# Fitting a minibinder to a pyridoxamine 5'-phosphate oxidase domain protein

The starting design is a 70-residue minibinder that lays its first and fourth helices against a largely helical patch of the target, a pyridoxamine 5'-phosphate oxidase N-terminal domain-containing protein from the Microgenomates group. All structures and effects on binding here are computed, not measured.

Target: MDLKKLIKDYLKETNLMQIATAKGNKPWIASVWFAYDSAFNLYFISRFNRRHSLEIAKNPHVAGAIVKPHKTLGDKTRGLQFEGECHEVKGVELVKAFAIFAKRFPTVTKFILSPKDIVEGVTDHHFYKVVPSQIVLFDEVNFPDQSRRELNL

Starting design: QEEKEKIEEELFRLIMALFKTDPGSEEHAAKAKAVYEFMSKRNPDFKSKKVDDTDELIELIDEFVEELEK

Modelled complex:
């Protein structure tokens, strides 16, 4: 089994992630809709004045988790955890971030953004990119005996 | 600088129009072609590239944006 393929398959099956931020030693967590690219970067949109956005602006170190619901304790589970750095997307990279996000979530074009608002930076909704340094796959379905697999990036 | 912003704005507009359509529809295919043609008109190196699906188009957009940065 190719670990990168299994991680990519799980990212494809999921649409919300929990992203952890910190102010000093005090952690915070937020749920965000996410998209991803072939290099496992994660993209999300948030208002710039949310607590997690403000914490990212001062401390780019983040962690997170992506876990689908399970019916009951004892089910074979799959899930992702990650750590990395998160930065607000600015400049020309906004075109790429928008395309990646809009591919997953076409409704973003109806509710959030005009091209002019994106270019001029007049919207409250900003793009963020997580560049992971490590992704951990927990996969009891494909690896029942040793379910924890690490991808270092 | 001002020309680069105009290119970015038009590319955003084309990408928005693309993702308002249903994947697999003829309209979606036509708008994907419009994005491709916009980029290839401005960088002839893209004219030889095949774009069979949306993931390939997004990779091409990434390359185009990187070249625009230079």
């Amino acid at each position: 089994m190719d670990l990168k393929k299994l991680i990519k398959d799980y990212l494809k099956e999921t649409n919300l992630m929990q992203i952890a931020t910190a102010k000093g030693n005090k952690p915070w967590i937020a749920s965000v809709w996410f998209a991803y690219d072939s290099a496992f970067n994660l993209y999300f949109i948030s208002r710039f004045n949310r607590r997690h956005s403000l914490e990212i602006a001062k401390n780019p170190h983040v962690a997170g988790a992506i876990v689908k619901p399970h019916k009951t304790l004892g089910d074979k589970t799959r899930g992702l955890q990650f750590e990395g750095e998160c930065h607000e997307v600015k400049g020309v990279e906004l075109v790429k971030a928008f395309a990646i996000f809009a591919k997953r979530f076409p409704t973003v074009t109806k509710f959030i953004l005009s091209p002019k608002d994106i270019v001029e930076g007049v919207t409250d909704h900003h793009f963020y990119k997580v560049v992971p340094s490590q992704i951990v796959l927990f996969d009891e379905v494909n690896f029942p005996d040793q379910s924890r697999r690490e991808l270092n990036l | 600088q001002e020309e680069k912003e105009k290119i970015e704005e038009e590319l955003f507009r084309l990408i928005m129009a693309l993702f308002k359509t249903d994947p697999g529809s003829e309209e979606h295919a036509a708008k994907a072609k419009a994005v491709y043609e916009f980029m290839s008109k401005r960088n002839p190196d893209f004219k030889s590239k095949k774009v069979d699906d949306t993931d390939e188009l997004i990779e091409l957009i990434d390359e185009f944006v990187e070249e625009l940065e230079k």

On helix 1, the binder's L11, F12, I15, M16 and F19 cover a mostly nonpolar surface that includes the target's V95, F98, A102 and P115. On helix 4, I58 rests against the target's I100 and K103, while D55 and D62 form salt bridges with the target's K103 and K96. Each mutant is made from the running best, initially this design.

## E8->D

Problem: Is the E8->D mutant predicted to be better, worse or tied?

Solution: Tied. On helix 1, E8 touches the target's V92 and V95. The shorter aspartate reaches only V92, apparently at little cost. The binder keeps E8.

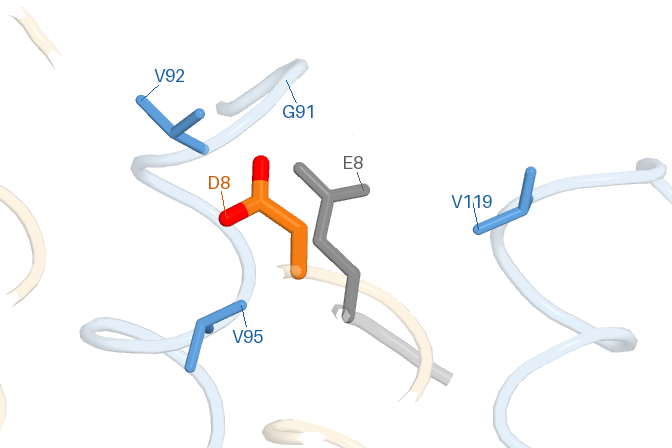
E8->D beside the target's V92 and V95, with the old side chain gray, the new one orange and target residues blue. Dashes in these pictures mark polar contacts in a single prediction; a bond that most other predictions lack is treated as absent in the text.

## T54->W

Problem: If the running best acquires T54->W, which way is binding expected to move?

Solution: Downward. T54, on helix 4, lies against the target's K103, and the mutant cannot be placed reliably. Tryptophan may be too bulky here, so threonine stays.

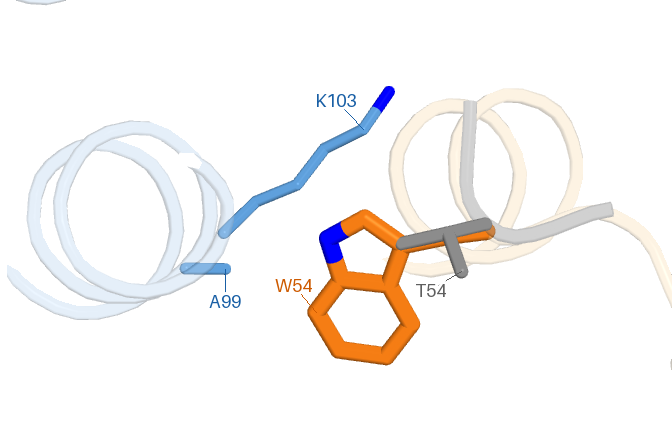
T54->W near the target's A99 and K103.

## F19->W

Problem: What is the predicted net effect of F19->W on binding?

Solution: A net loss. F19, on helix 1, meets the target's A102 and K103. The mutant's position is uncertain, but the larger double ring plausibly fits this spot less well. F19 remains.

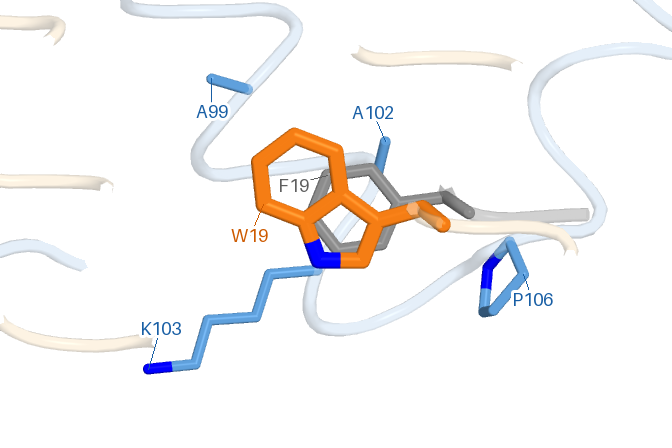
F19->W with the target's A102, K103 and P106.

## F19->M

Problem: Does F19->M make the design a weaker binder in the prediction?

Solution: Yes, weaker, again without a dependable placement. Since flexible methionine and bulky tryptophan both fall short, the target's A102 and K103 seem to suit phenylalanine's size and flat shape. It is retained.

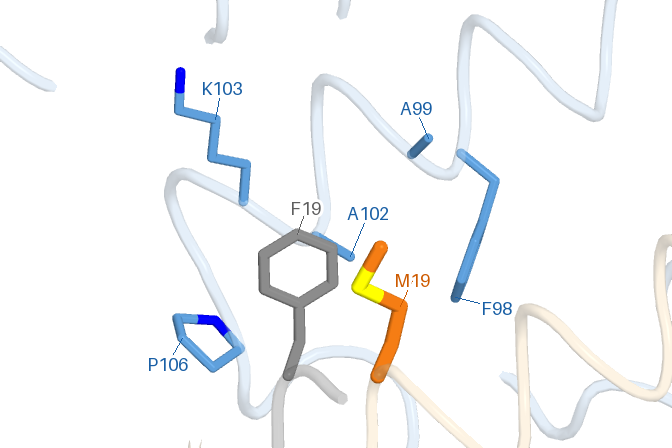
F19->M with the target's F98, A102 and K103.

## E69->D

Problem: Which is predicted to bind more tightly, the E69->D mutant or the running best?

Solution: Neither; they look equivalent. At the end of helix 4, either acid touches the target's V92, so length seems unimportant. The change is set aside.

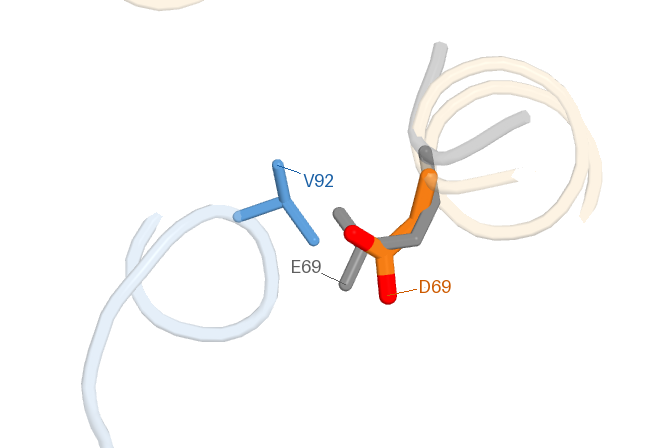
E69->D next to the target's V92.

## L11->F

Problem: Is L11->F expected to let the binder engage the target more strongly?

Solution: No, about as strongly. On helix 1, the ring keeps leucine's contact with the target's V95 and adds V92. The binder's E8 gains a hydrogen bond to the V92 backbone, but its V65 loses V95. The shifts may offset each other, and L11 stays.

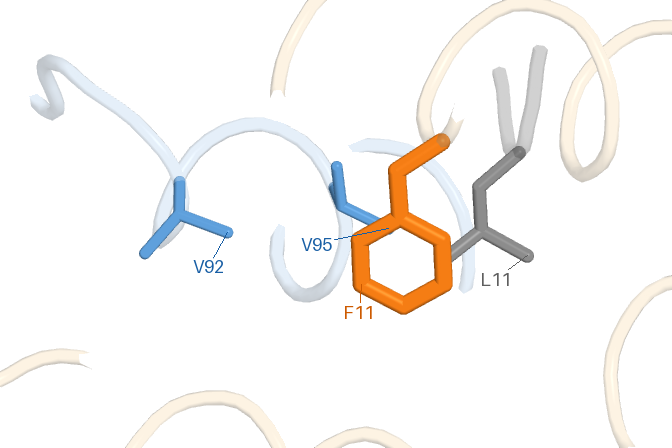
L11->F with the target's V92 and V95.

## I58->R

Problem: Does the prediction rate I58->R as better, worse or a tie?

Solution: Much worse. I58 nestles against the target's I100 and K103, while the mutant has no trustworthy placement. Arginine probably spoils a nonpolar fit and brings positive charge near that lysine. It is dropped.

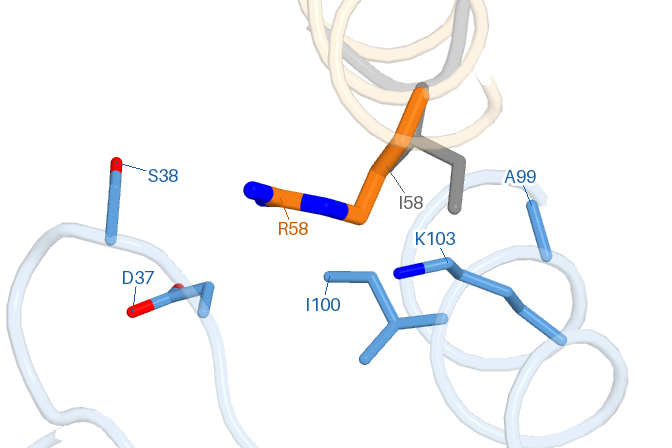
I58->R laid onto the earlier design's pose, near the target's I100 and K103.

## E9->Y

Problem: Suppose the running best takes on E9->Y; where does predicted binding go?

Solution: It stays flat. E9, on helix 1, touches the target's P115. Tyrosine adds K116, and the binder's M16 picks up the target's I112 and L113. Extra contact alone brings no clear benefit, so the change is not kept.

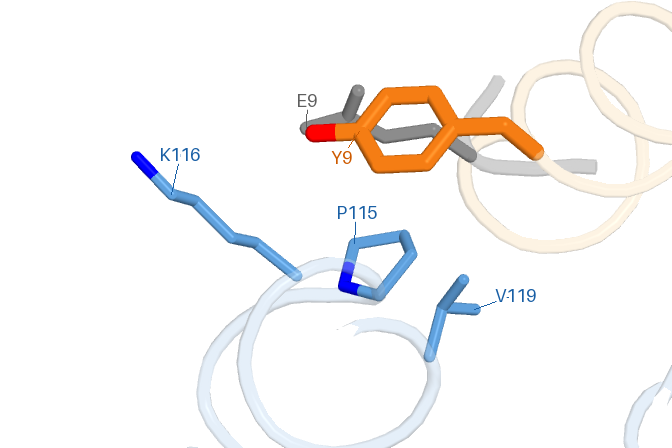
E9->Y beside the target's P115 and K116.

## I58->F

Problem: What net effect on binding is computed for I58->F?

Solution: A loss, with the mutant's placement in doubt. Phenylalanine is nonpolar yet also trails isoleucine, suggesting that the space by the target's I100 and K103 needs a compact shape too. I58 stays.

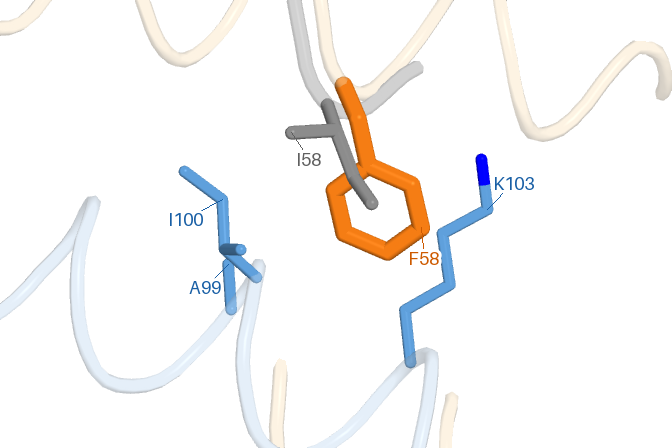
I58->F with the target's A99, I100 and K103.

## E9->I

Problem: Is E9->I predicted to weaken binding?

Solution: No, to strengthen it. Position 9 trades the target's P115 for K116 and V119, and the binder's E8 gains a hydrogen bond to the target's V92 backbone. Branched isoleucine may fit against V119, which neither glutamate nor tyrosine reaches. This mutant becomes the running best.

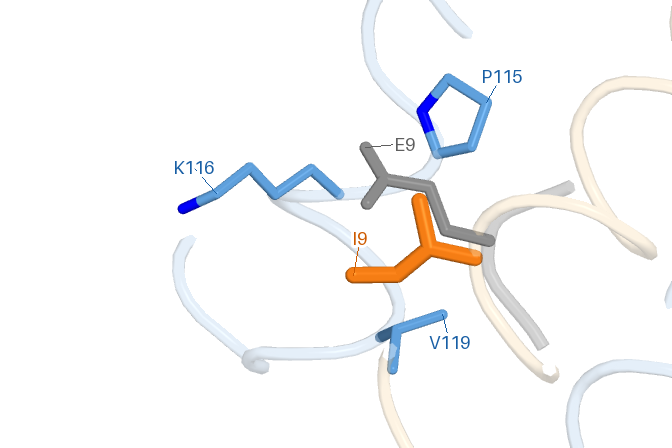
E9->I among the target's P115, K116 and V119.

## I9->L

Problem: Between the I9->L mutant and the running best, which is modelled as the tighter binder?

Solution: The running best, by a wide margin. Leucine touches the target's P115 and K116 but loses V119. Branching farther from the backbone may explain that, although the contacts do not account for so large a drop. I9 is kept.

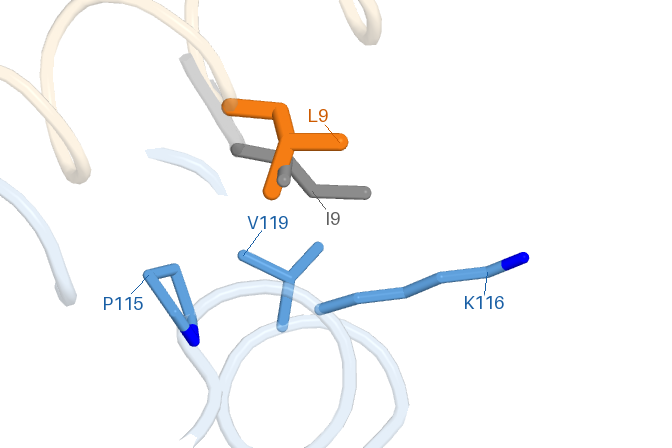
I9->L among the target's P115, K116 and V119.

## E8->M

Problem: Will E8->M give stronger predicted engagement of the target?

Solution: Yes, stronger. In the running best, E8 touches the target's V92 and V119 and hydrogen-bonds to the V92 backbone. Methionine gives up that bond but adds G91 and V95. An uncharged, flexible chain likely suits these valines better than either acid. The change is carried forward.

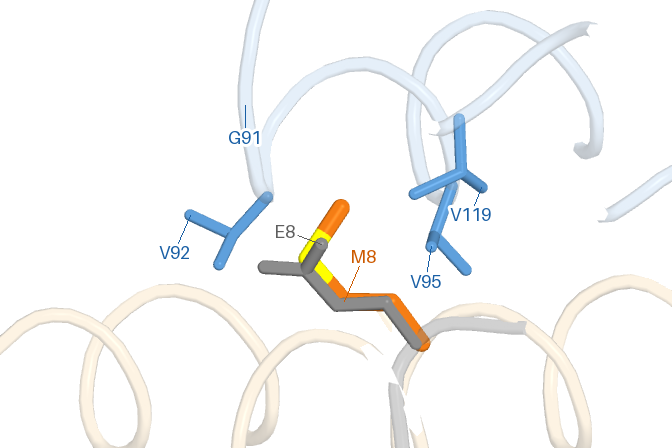
E8->M with the target's G91, V92, V95 and V119.

## V35->A

Problem: Should V35->A be tagged better, worse or tie for predicted binding?

Solution: Worse. On helix 2, neither residue makes lasting contact with the target. Elsewhere, the binder's V65 loses the target's V95, while I61 gains V95 and K96. Perhaps the smaller alanine loosens the binder's own packing, but the contacts leave the cause open. V35 remains.

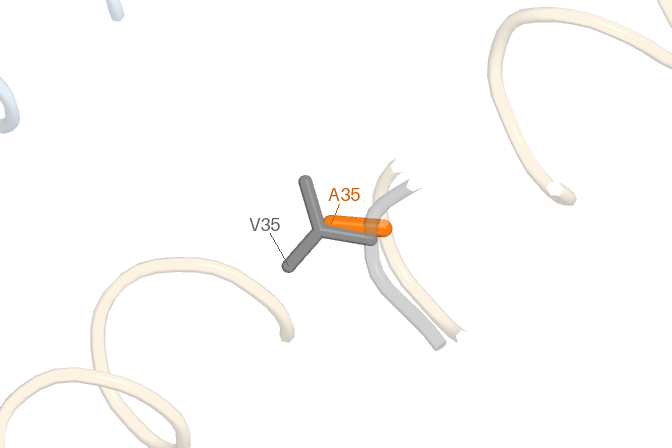
V35->A, with no target residue close enough to be drawn.

## M8->K

Problem: Were the running best to acquire M8->K, which way would predicted binding move?

Solution: Sharply downward. Lysine holds only the target's V119, losing G91, V92 and V95, and a new salt bridge from the binder's E59 to the target's K96 does not compensate. A positive charge seems especially ill suited among these valines. M8 stays.

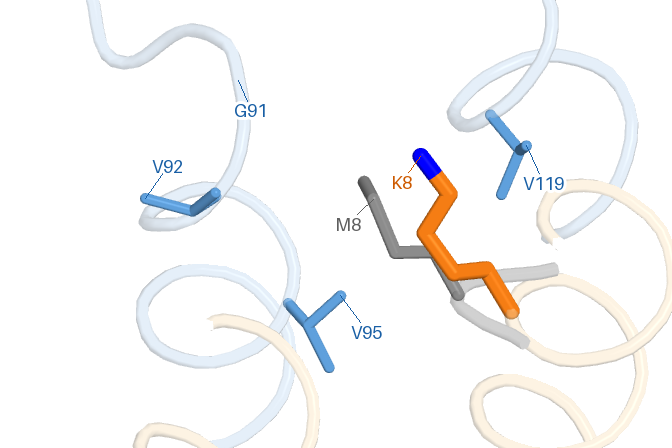
M8->K with the target's G91, V92, V95 and V119.

## F12->I

Problem: What does F12->I do to predicted binding overall?

Solution: It brings a net gain. On helix 1, isoleucine keeps the ring's contacts with the target's F98, P115 and I118 and adds V95, while the binder's I9 now reaches P115. The smaller side chain may let the helix settle more snugly. This is the new running best.

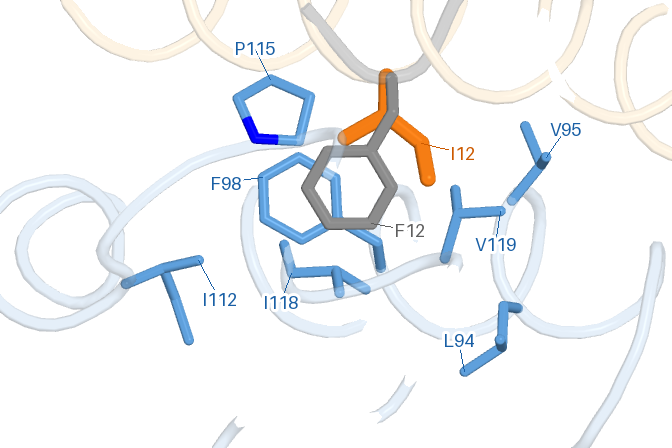
F12->I with the target's V95, F98, P115 and I118.

## R13->Y

Problem: Does R13->Y leave the design a weaker binder, as computed?

Solution: No, it is essentially unchanged. Either residue touches the target's P115 from helix 1. The binder's I12 loses the target's I118 and M16 loses T109, with no evident penalty. R13 is retained.

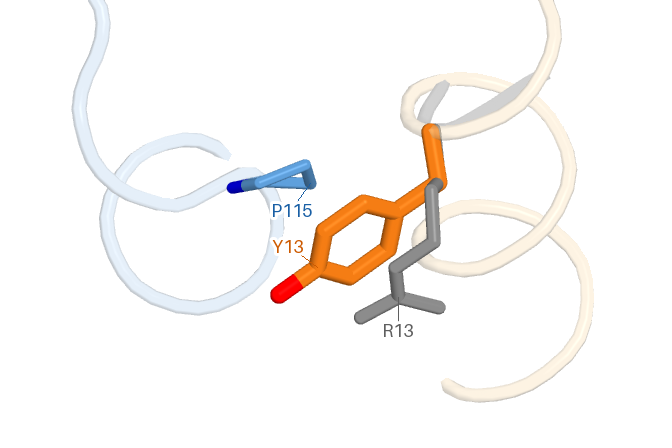
R13->Y beside the target's P115.

## What the target wants

The best design carries E8->M/E9->I/F12->I. It has a confidently modelled interface and is predicted to bind far better than the start.

Final design: QEEKEKIMIELIRLIMALFKTDPGSEEHAAKAKAVYEFMSKRNPDFKSKKVDDTDELIELIDEFVEELEK

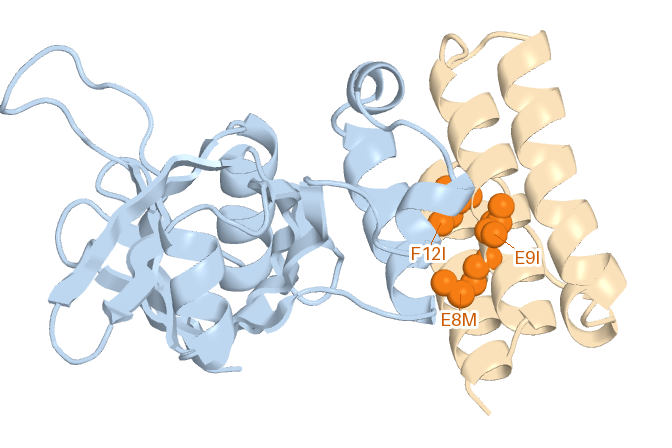
The final complex, with the target pale blue, the binder pale orange and side chains that differ from the start as orange spheres.

The predictions favor well-fitted nonpolar side chains on binder helix 1: methionine at 8 against the target's V92, V95 and V119, isoleucine at 9 reaching V119, and isoleucine at 12 against V95, F98 and I118. They also favor keeping F19, T54 and I58 around the target's K103, and V35 away from the interface. The binder's D55 and D62 keep their salt bridges, though their contribution is untested. Positions 11, 13 and 69 tolerate the changes tried.

The predictions argue against positive charge at 8 or 58, large rings at 54 or 58, and tryptophan or methionine at 19. Even leucine for isoleucine at 9 is disfavored, so shape appears to matter alongside nonpolar character.